# Tuning an antibody Fv against a phosphopantetheine-containing protein

The chemical problem at this site was to cover nonpolar side chains without stranding the charges around them. The target, a phosphopantetheine-containing protein from Enterobacterales, presented a largely helical surface where leucine, valine and methionine lay among acidic and basic residues. Removing water from a nonpolar patch is favorable, but a charge that loses its water needs another partner.

Target sequence: MEKYQQVYDTLCEMICDAKDLDASQLSPEMPLPQLKLDSLDYVEMMVLAKREFGVTLNAEMFIEHPNMTLGELCHVLAEQKK

Starting Fv: VH: QVQLQESGPGLVKPSETLSLTCTVSGFSVDDYFLHWVRQAPGKGLEWLGVIILETITHYNTPFTSRLTISVDTSKNQFSLKLSSVTAADTAVYYCARYGRGRPPHWGQGTLVTVSS VL: EIVLTQSPDFQSVTPKEKVTITCRASQSVERYLHWYQQKPDQSPKLLIKHATKLESGIPSRFSGSGSGTDFTLTINSLEAEDAATYYCQQIITIPFTFGQGTKLEIK

Co-folded model of the target and the binder:
């Protein structure tokens, strides 16, 4: 629960900075495609995951789950967070 | 505090390889977007390439056959090698750290002159 | 690759005047555009990130506007220390190209 919320807050901060959004525009139910993320945004998420959580994300995960939600990504990060 | 510092020979002969090192402090070279940019005397800034998470590299099109960017995590350094240089490669070379969501940090720059 | 064309290439300006520099992209870069200031023998210094966001520590007389293909850097009430060369850079796609630069000099 604390791990999930910490991950969610950190990821949302990155997204808001990158996409010029407000935190109120984000929710766990949002599919990642709704954020209109491009390949460099996904690379930024991989950098953040490694730096902040010690998690090495694979681009294949996003390819295999094209409609992954923000909340689902946060669960993956929280479960693998070191 | 984040710092980047370029180092290497100031003079390189034509046809040889230009080799520069960026020594960083305040962060780990394996966690970021790390760039090389250059500026010929009296000219504008030219983006050369980037290394991401120590392994993913992208080079500006004119340099794809001559440029190598690499990381040495044990020394907390990243480097540039530019092969087969000519006088056109004379420039101030900058290393920098930046991505889309992070403010850039630049080194001071180092002049490399390509001359016989 | 995305070409950034700045205007003007050079401008001689009087202190206290408002200065406007433009950057036009050959295709949309959305808001992924930075503005830098560079003084002689110095590295570039970030002024504006993401087209409109003032970087911490930069005086409020600097502002940025635009999105897509047309961008503007504005200096309200120019100071003598603002004499420099200004560059835009797009970070939407590799290669992360720069504009050719705009040199401001004080009359």
């Amino acid at each position: 629960m604390e791990k999930y919320q910490q991950v969610y807050d950190t990821l949302c901060e990155m997204i808001c900075d990158a996409k010029d959004l407000d935190a109120s525009q984000l929710s766990p139910e949002m599919p990642l495609p709704q954020l209109k993320l491009d390949s460099l945004d996904y690379v930024e998420m991989m950098v953040l995951a490694k730096r902040e959580f010690g998690v090495t994300l694979n681009a294949e995960m996003f390819i295999e789950h094209p409609n992954m939600t923000l909340g689902e990504l946060c669960h993956v990060l929280a479960e693998q967070k070191k | 505090q984040v710092q980047l510092q370029e180092s290497g020979p100031g003079l390189v002969k034509p046809s040889e390889t230009l080799s520069l090192t960026c020594t960083v402090s305040g962060f780990s070279v394996d966690d970021y977007f790390l760039h090389w940019v250059r500026q010929a005397p009296g000219k504008g800034l030219e983006w050369l390439g980037v290394i991401i998470l120590e392994t993913i590299t992208h080079y500006n099109t004119p340099f794809t056959s001559r440029l190598t960017i690499s990381v040495d995590t044990s020394k907390n350094q990243f480097s540039l090698k530019l092969s087969s240089v000519t006088a056109a490669d004379t420039a101030v070379y900058y290393c920098a750290r930046y991505g889309r969501g992070r403010p850039p940090h630049w080194g001071q720059g180092t002049l490399v002159t390509v001359s016989s | 690759e995305i070409v950034l064309t700045q205007s003007p290439d050079f401008q001689s300006v009087t202190p206290k005047e408002k200065v406007t520099i433009t950057c036009r992209a050959s295709q949309s870069v959305e808001r992924y555009l930075h503005w830098y200031q560079q003084k002689p023998d110095q590295s570039p210094k970030l002024l504006i990130k993401h087209a409109t966001k003032l970087e911490s520590g930069i005086p409020s007389r600097f502002s940025g506007s635009g999105s897509g293909t047309d961008f503007t850097l504005t200096i309200n009430s120019l100071e003598a220390e603002d004499a420099a060369t200004y560059y835009c850079q797009q970070i939407i796609t590799i290669p992360f190209t720069f504009g050719q630069g705009t040199k401001l000099e004080i009359k």

All structures and binding outcomes here were predicted in silico, not measured. Numbering is sequential along each chain and follows no antibody scheme. Each mutant was built from, and compared with, the best design so far, called the template.

## Light-chain R31→K

The predicted change in binding for light-chain R31→K was essentially nil. In CDR-L1, the arginine had formed a salt bridge with target D20, whereas the lysine only grazed that residue. Keeping a positive charge near the aspartate may have been enough. The starting design remained the template.

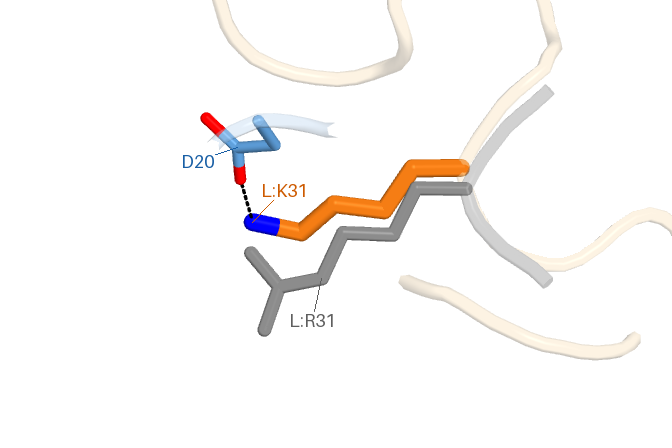
Light-chain R31→K beside target D20, with the old side chain in gray, the new one in orange and the target residue in blue. Each close-up shows one of several predicted models, with close polar atoms joined by dashes; the description keeps to bonds found in a majority of the models.

## Heavy-chain F33→R and R102→V

Assessed together, heavy-chain F33→R and R102→V underperformed the template in predicted binding. F33 in CDR-H1 had rested against target V43, E44 and V47, while R102 in CDR-H3 had sat near the like charge of target R51.

The mutant could not be placed reliably on the target, so its contacts were unknown. Losing the aromatic packing plausibly cost more than any relief of repulsion repaid, but neither mutation was tested alone. Both were dropped.

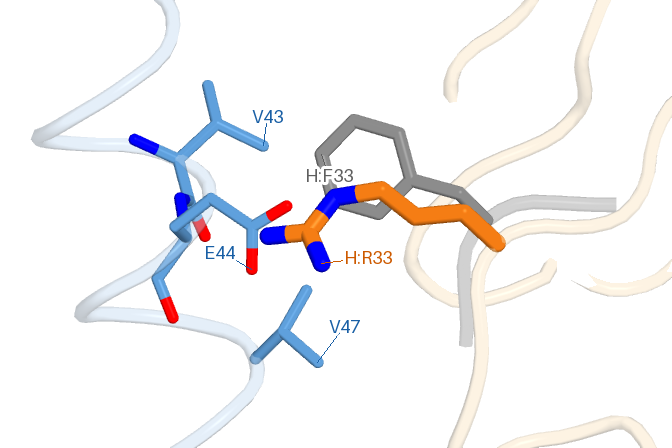
Heavy-chain F33→R, overlaid on the template's pose, with target V43, E44 and V47.

## Heavy-chain F33→G and L53→I

Heavy-chain F33→G and L53→I rendered the Fv a weaker predicted binder. F33 and the CDR-H2 residue L53 had together covered a nonpolar patch comprising target V43, M46 and V47. No dependable bound structure emerged, but glycine removes the ring entirely and isoleucine branches closer to the backbone than leucine, so either could have loosened the fit. Neither was kept.

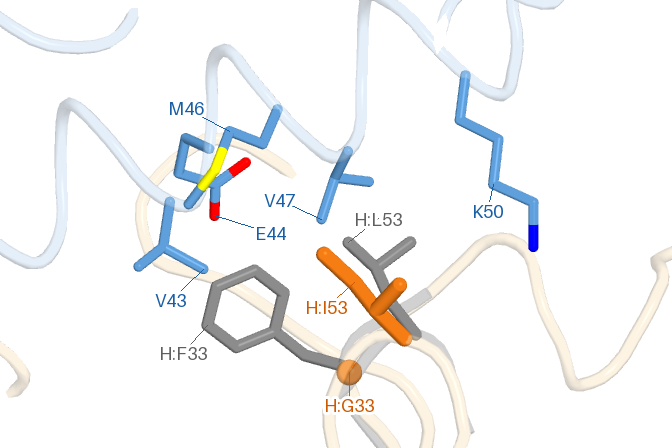
Heavy-chain F33→G and L53→I, overlaid on the template's pose, with target V43, E44, M46, V47 and K50.

## Heavy-chain D31→E and light-chain E30→S

With heavy-chain D31→E and light-chain E30→S in place, predicted binding rose. In CDR-H1, the glutamate gave up the aspartate's salt bridge to target K50, stayed against target R51 and added a backbone hydrogen bond to it. Nearby, heavy-chain L53 gained packing against target K50, while heavy-chain D30 lost its backbone hydrogen bond to that lysine.

Light-chain position 30 made no consistent contact before or after, although removing an acid may have suited the acidic target surface near CDR-L1. The two contributions could not be separated, and both mutations entered the template.

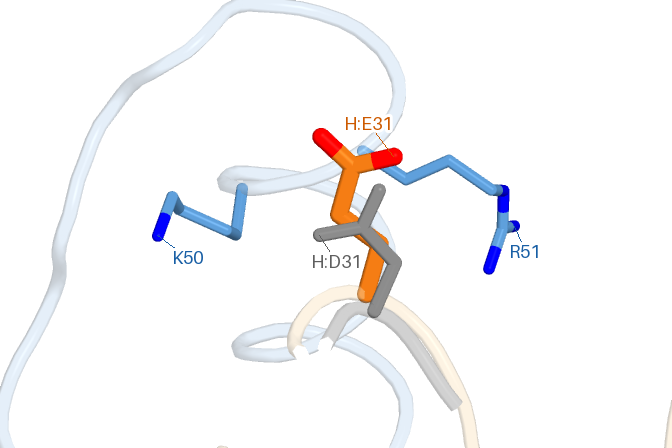
Heavy-chain D31→E with target K50 and R51.

## Heavy-chain Y32→R and light-chain K53→R

An Fv carrying heavy-chain Y32→R and light-chain K53→R was expected to lose a great deal of affinity. The tyrosine had lain against target R51, and the CDR-L2 lysine had paired with target D20. The mutant's placement was uncertain. Since the light-chain mutation conserved charge, the likelier cause was a new positive charge beside target R51, though this remained an inference. The template stood.

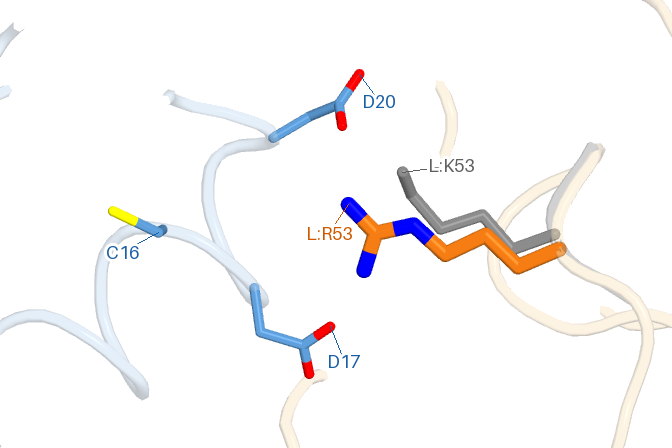
Light-chain K53→R, overlaid on the template's pose, with target C16, D17 and D20.

## Light-chain I92→F

Computed against the template, light-chain I92→F was flat for binding. This CDR-L3 position only brushed target D38 and L40 with either side chain. Extra nonpolar bulk generally helps only when it becomes buried, and the ring apparently found little to cover. Isoleucine was retained.

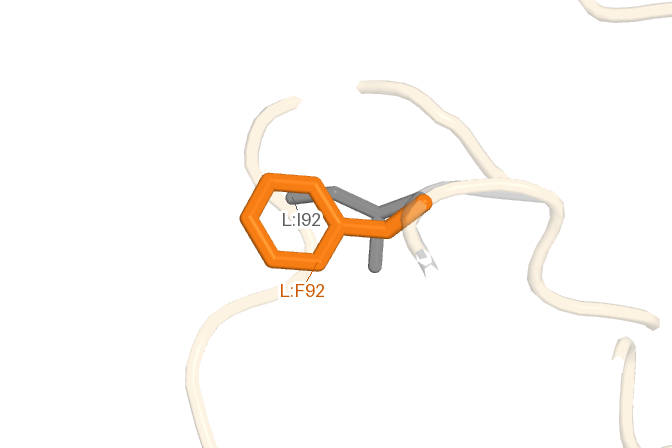
Light-chain I92→F, with no target residue near enough to be drawn.

## Heavy-chain L53→Y and light-chain Y32→F

The predicted change for heavy-chain L53→Y with light-chain Y32→F was a large decrease in binding. The leucine had fitted against target M46, V47 and K50, and the light-chain tyrosine had hydrogen-bonded to the backbone of target A18.

Without a trustworthy structure, two explanations stayed open: a bulky ring might have crowded the leucine's site, or the light chain might have needed the hydroxyl that phenylalanine lacks. Both mutations were discarded.

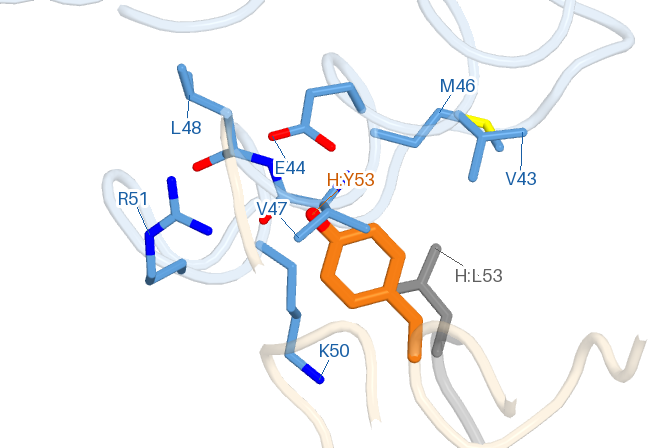
Heavy-chain L53→Y, overlaid on the template's pose, with target residues including M46, V47 and K50.

## Heavy-chain Y32→I and light-chain I91→M

When heavy-chain Y32→I and light-chain I91→M were assessed, predicted binding fell far short of the template's. The tyrosine had packed against target R51, whereas the CDR-L3 isoleucine had made only glancing contact with target L40. The new contacts could not be established. An aromatic face can interact with arginine's flat, charged group in a way isoleucine cannot, which might explain the loss, but the methionine could also have contributed. Neither was adopted.

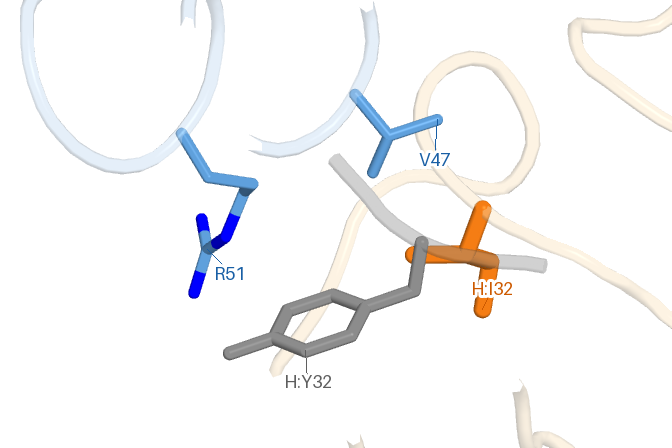
Heavy-chain Y32→I with target V47 and R51.

## Heavy-chain G99→S

Heavy-chain G99→S made the Fv a more potent predicted binder. The CDR-H3 glycine had scarcely reached target E44, but serine hydrogen-bonded to it, and heavy-chain G101 gained a backbone hydrogen bond to the same residue. A carboxylate at an interface needs donors to replace water, and a small hydroxyl probably supplied one without crowding the loop. The serine joined the template.

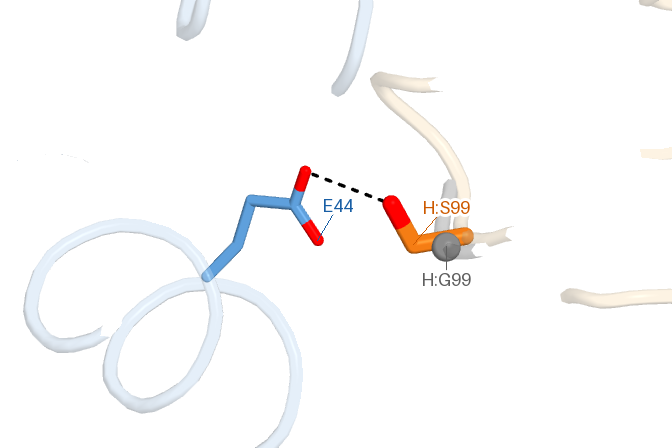
Heavy-chain G99→S with target E44.

## Heavy-chain G101→L

Once heavy-chain G101→L was in place, modelled binding rose. Glycine had offered only its backbone hydrogen bond to target E44. Leucine kept that bond and settled against target M14, D17, A18 and E44, while heavy-chain R100 regained a backbone hydrogen bond to target E44. The gain likely came from burying surface that glycine had left uncovered. This mutant became the template.

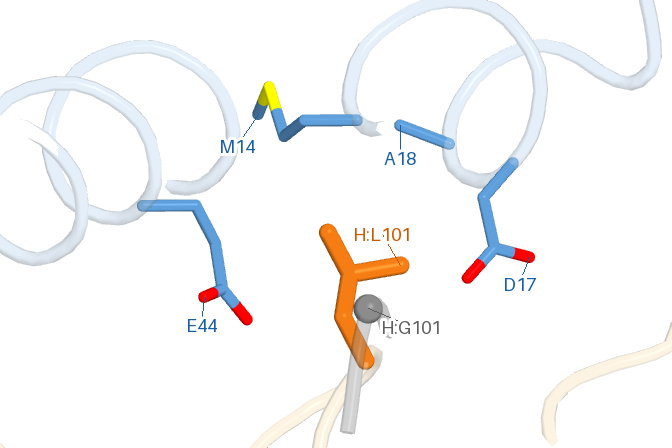
Heavy-chain G101→L with target M14, D17, A18 and E44.

## Heavy-chain R100→K

If the Fv carried heavy-chain R100→K, its affinity was predicted to hold steady. Arginine had formed salt bridges with target D38 and D41 and leaned on target L40. Lysine kept the bridge to target D41 and the backbone bond to target E44, but turned to target A18 for packing and a hydrogen bond, approaching the like charge of target K19.

Elsewhere, heavy-chain I56 met target V43, light-chain R31 paired with target D20, and light-chain Y32 bonded to the backbone of target D17, while heavy-chain L101 lost its backbone bond to target E44. Gains and losses apparently cancelled, and arginine stayed.

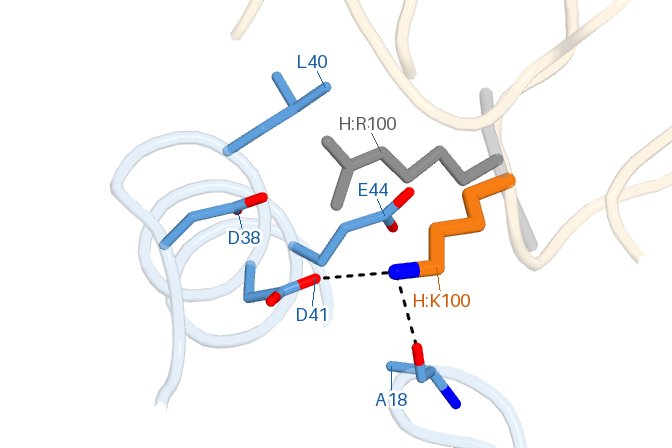
Heavy-chain R100→K with target A18, D38, L40, D41 and E44.

## Heavy-chain R100→N and L101→R

For heavy-chain R100→N with L101→R, the computed outcome was strongly negative for binding. Asparagine kept the backbone bond to target E44 but lost the salt bridges to target D38 and D41 and the packing against target L40. The new arginine paired with target D17 and touched target M14 and E44, but no longer covered target A18.

Heavy-chain F33 also picked up target L40, and heavy-chain E31 lost its backbone bond to target R51. Moving the positive charge one position along the loop seemingly could not replace what was lost, and the template was unchanged.

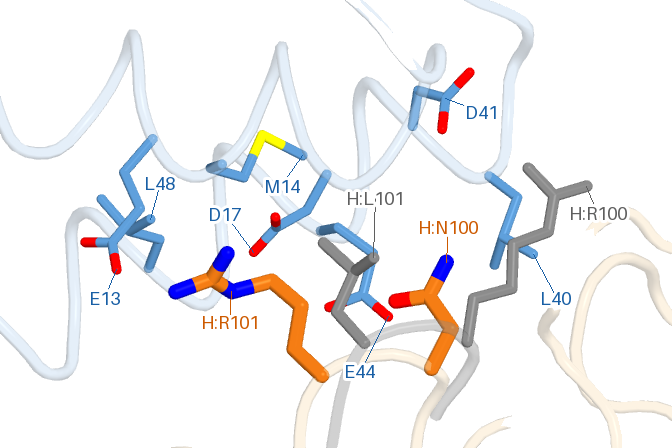
Heavy-chain R100→N and L101→R with target residues including M14, D17, L40, D41 and E44.

## Heavy-chain L101→H and light-chain R31→F

The predicted effect of heavy-chain L101→H with light-chain R31→F was a decrease in binding. Histidine still lay against target M14, A18 and E44, but lacked leucine's contact with target D17 and its backbone bond to target E44. The light-chain arginine had hydrogen-bonded to the backbone of target D17, whereas phenylalanine merely skimmed target A18. Either the poorer packing or the lost donor and charge could have been responsible. Both mutations were set aside.

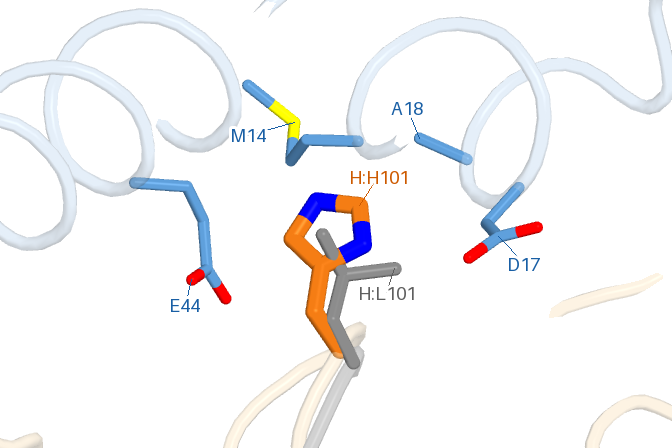
Heavy-chain L101→H with target M14, D17, A18 and E44.

## Heavy-chain R102→E and light-chain R31→K

Assessed as a pair, heavy-chain R102→E and light-chain R31→K outperformed the template in predicted binding. Heavy-chain R102 had pressed against target R51, positive against positive, and glutamate replaced that repulsion with a salt bridge. The light-chain lysine kept the hydrogen bond to the backbone of target D17 and added packing and a salt bridge with target D20.

The charge reversal was an attractive explanation, since light-chain R31→K alone had been neutral. That was in a different template, however, and here the lysine made better contacts. Both mutations were carried forward.

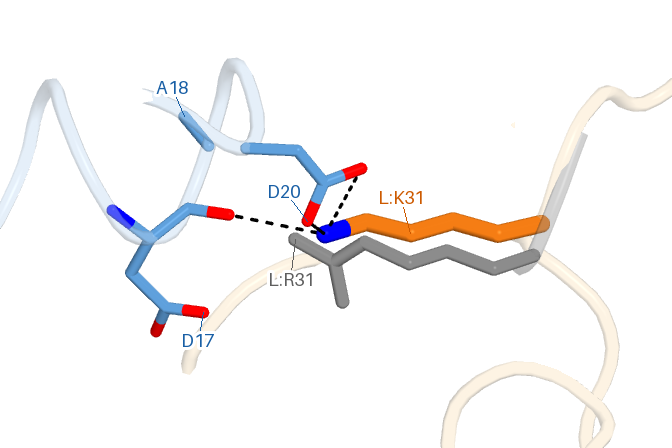
Light-chain R31→K with target D17, A18 and D20.

## Heavy-chain E31→D and L53→G

Heavy-chain E31→D and L53→G left the Fv less potent in predicted binding. Aspartate preserved the contacts with target R51 and restored a salt bridge to target K50. Glycine, however, abandoned target M46, V47 and K50, and heavy-chain L101 lost its packing against target E44. The missing packing probably outweighed the salt bridge, although the aspartate could not be excluded as a cause. Neither mutation was retained.

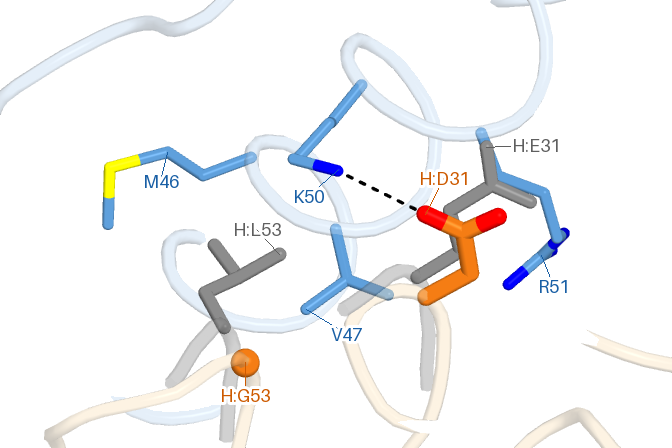
Heavy-chain E31→D and L53→G with target M46, V47, K50 and R51.

## Heavy-chain Y32→N and L53→F

With heavy-chain Y32→N and L53→F in place, predicted binding fell sharply. Asparagine lost the tyrosine's hold on target R51, and phenylalanine reached only target V47, where leucine had also covered target M46 and K50.

The Fv shifted on the target. Heavy-chain E31 left target R51 and took over the salt bridge to target K50 from heavy-chain D30. Heavy-chain R100 and L101 gained packing against target E44 and L48, respectively, but heavy-chain S99 lost its hydrogen bond to target E44. The original pair may therefore have helped position the other loops, and it stayed in the template.

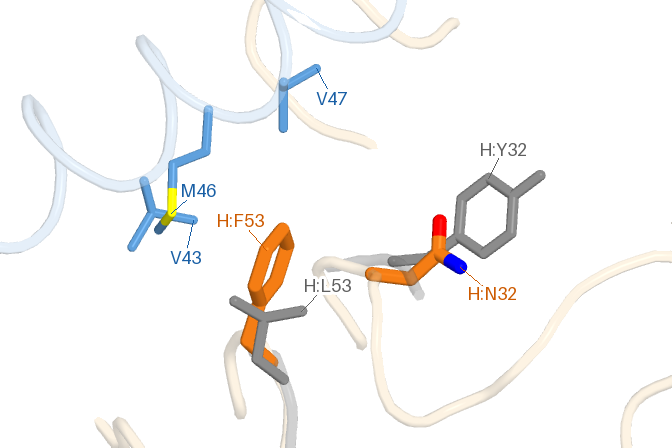
Heavy-chain Y32→N and L53→F, with the template overlaid on the mutant's pose, beside target V43, M46 and V47.

## The resulting Fv and what the target favored

The best design combined heavy-chain D31→E, G99→S, G101→L and R102→E with light-chain E30→S and R31→K. It was predicted to bind far better than the start, with a confidently modelled interface.

Final Fv: VH: QVQLQESGPGLVKPSETLSLTCTVSGFSVDEYFLHWVRQAPGKGLEWLGVIILETITHYNTPFTSRLTISVDTSKNQFSLKLSSVTAADTAVYYCARYSRLEPPHWGQGTLVTVSS VL: EIVLTQSPDFQSVTPKEKVTITCRASQSVSKYLHWYQQKPDQSPKLLIKHATKLESGIPSRFSGSGSGTDFTLTINSLEAEDAATYYCQQIITIPFTFGQGTKLEIK

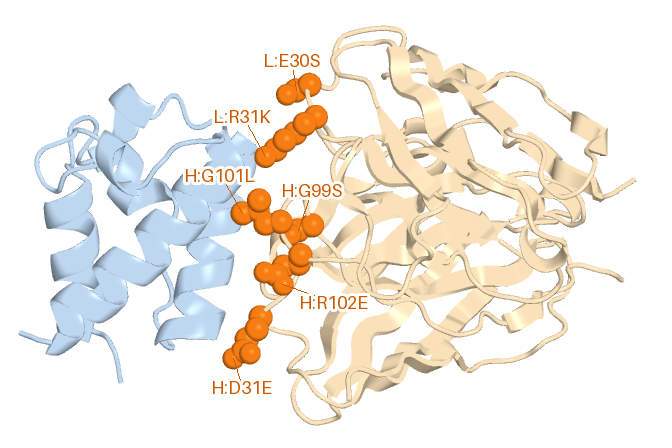
The final complex, with the target in pale blue, the Fv in pale orange and side chains that differ from the start as orange spheres.

The predictions favored well-fitted nonpolar side chains across the helices. Heavy-chain F33, I52 and L53 covered the patch formed by target V43, M46 and V47, heavy-chain L101 covered target M14 and A18, and light-chain F96 met target L40. The ring of heavy-chain Y32 lay against target R51.

Around this packing, they favored locally matched charges and donors. Acids at heavy-chain positions 30 and 102 paired with target K50 and R51, supported by heavy-chain E31. Either arginine or lysine served at heavy-chain position 100, facing target D41, and at light-chain position 31, near target D20. Heavy-chain S99 and light-chain Y32 supplied hydrogen bonds to target E44 and the backbone of target A18, respectively.

The predictions disfavored mutants that removed the rings at heavy-chain positions 32 or 33, replaced the leucines at heavy-chain 53 or 101, or neutralized heavy-chain 100. Because each of those losses came from paired mutations, the evidence against any single substitution was less direct than that for heavy-chain S99 and L101, each of which improved predicted binding on its own.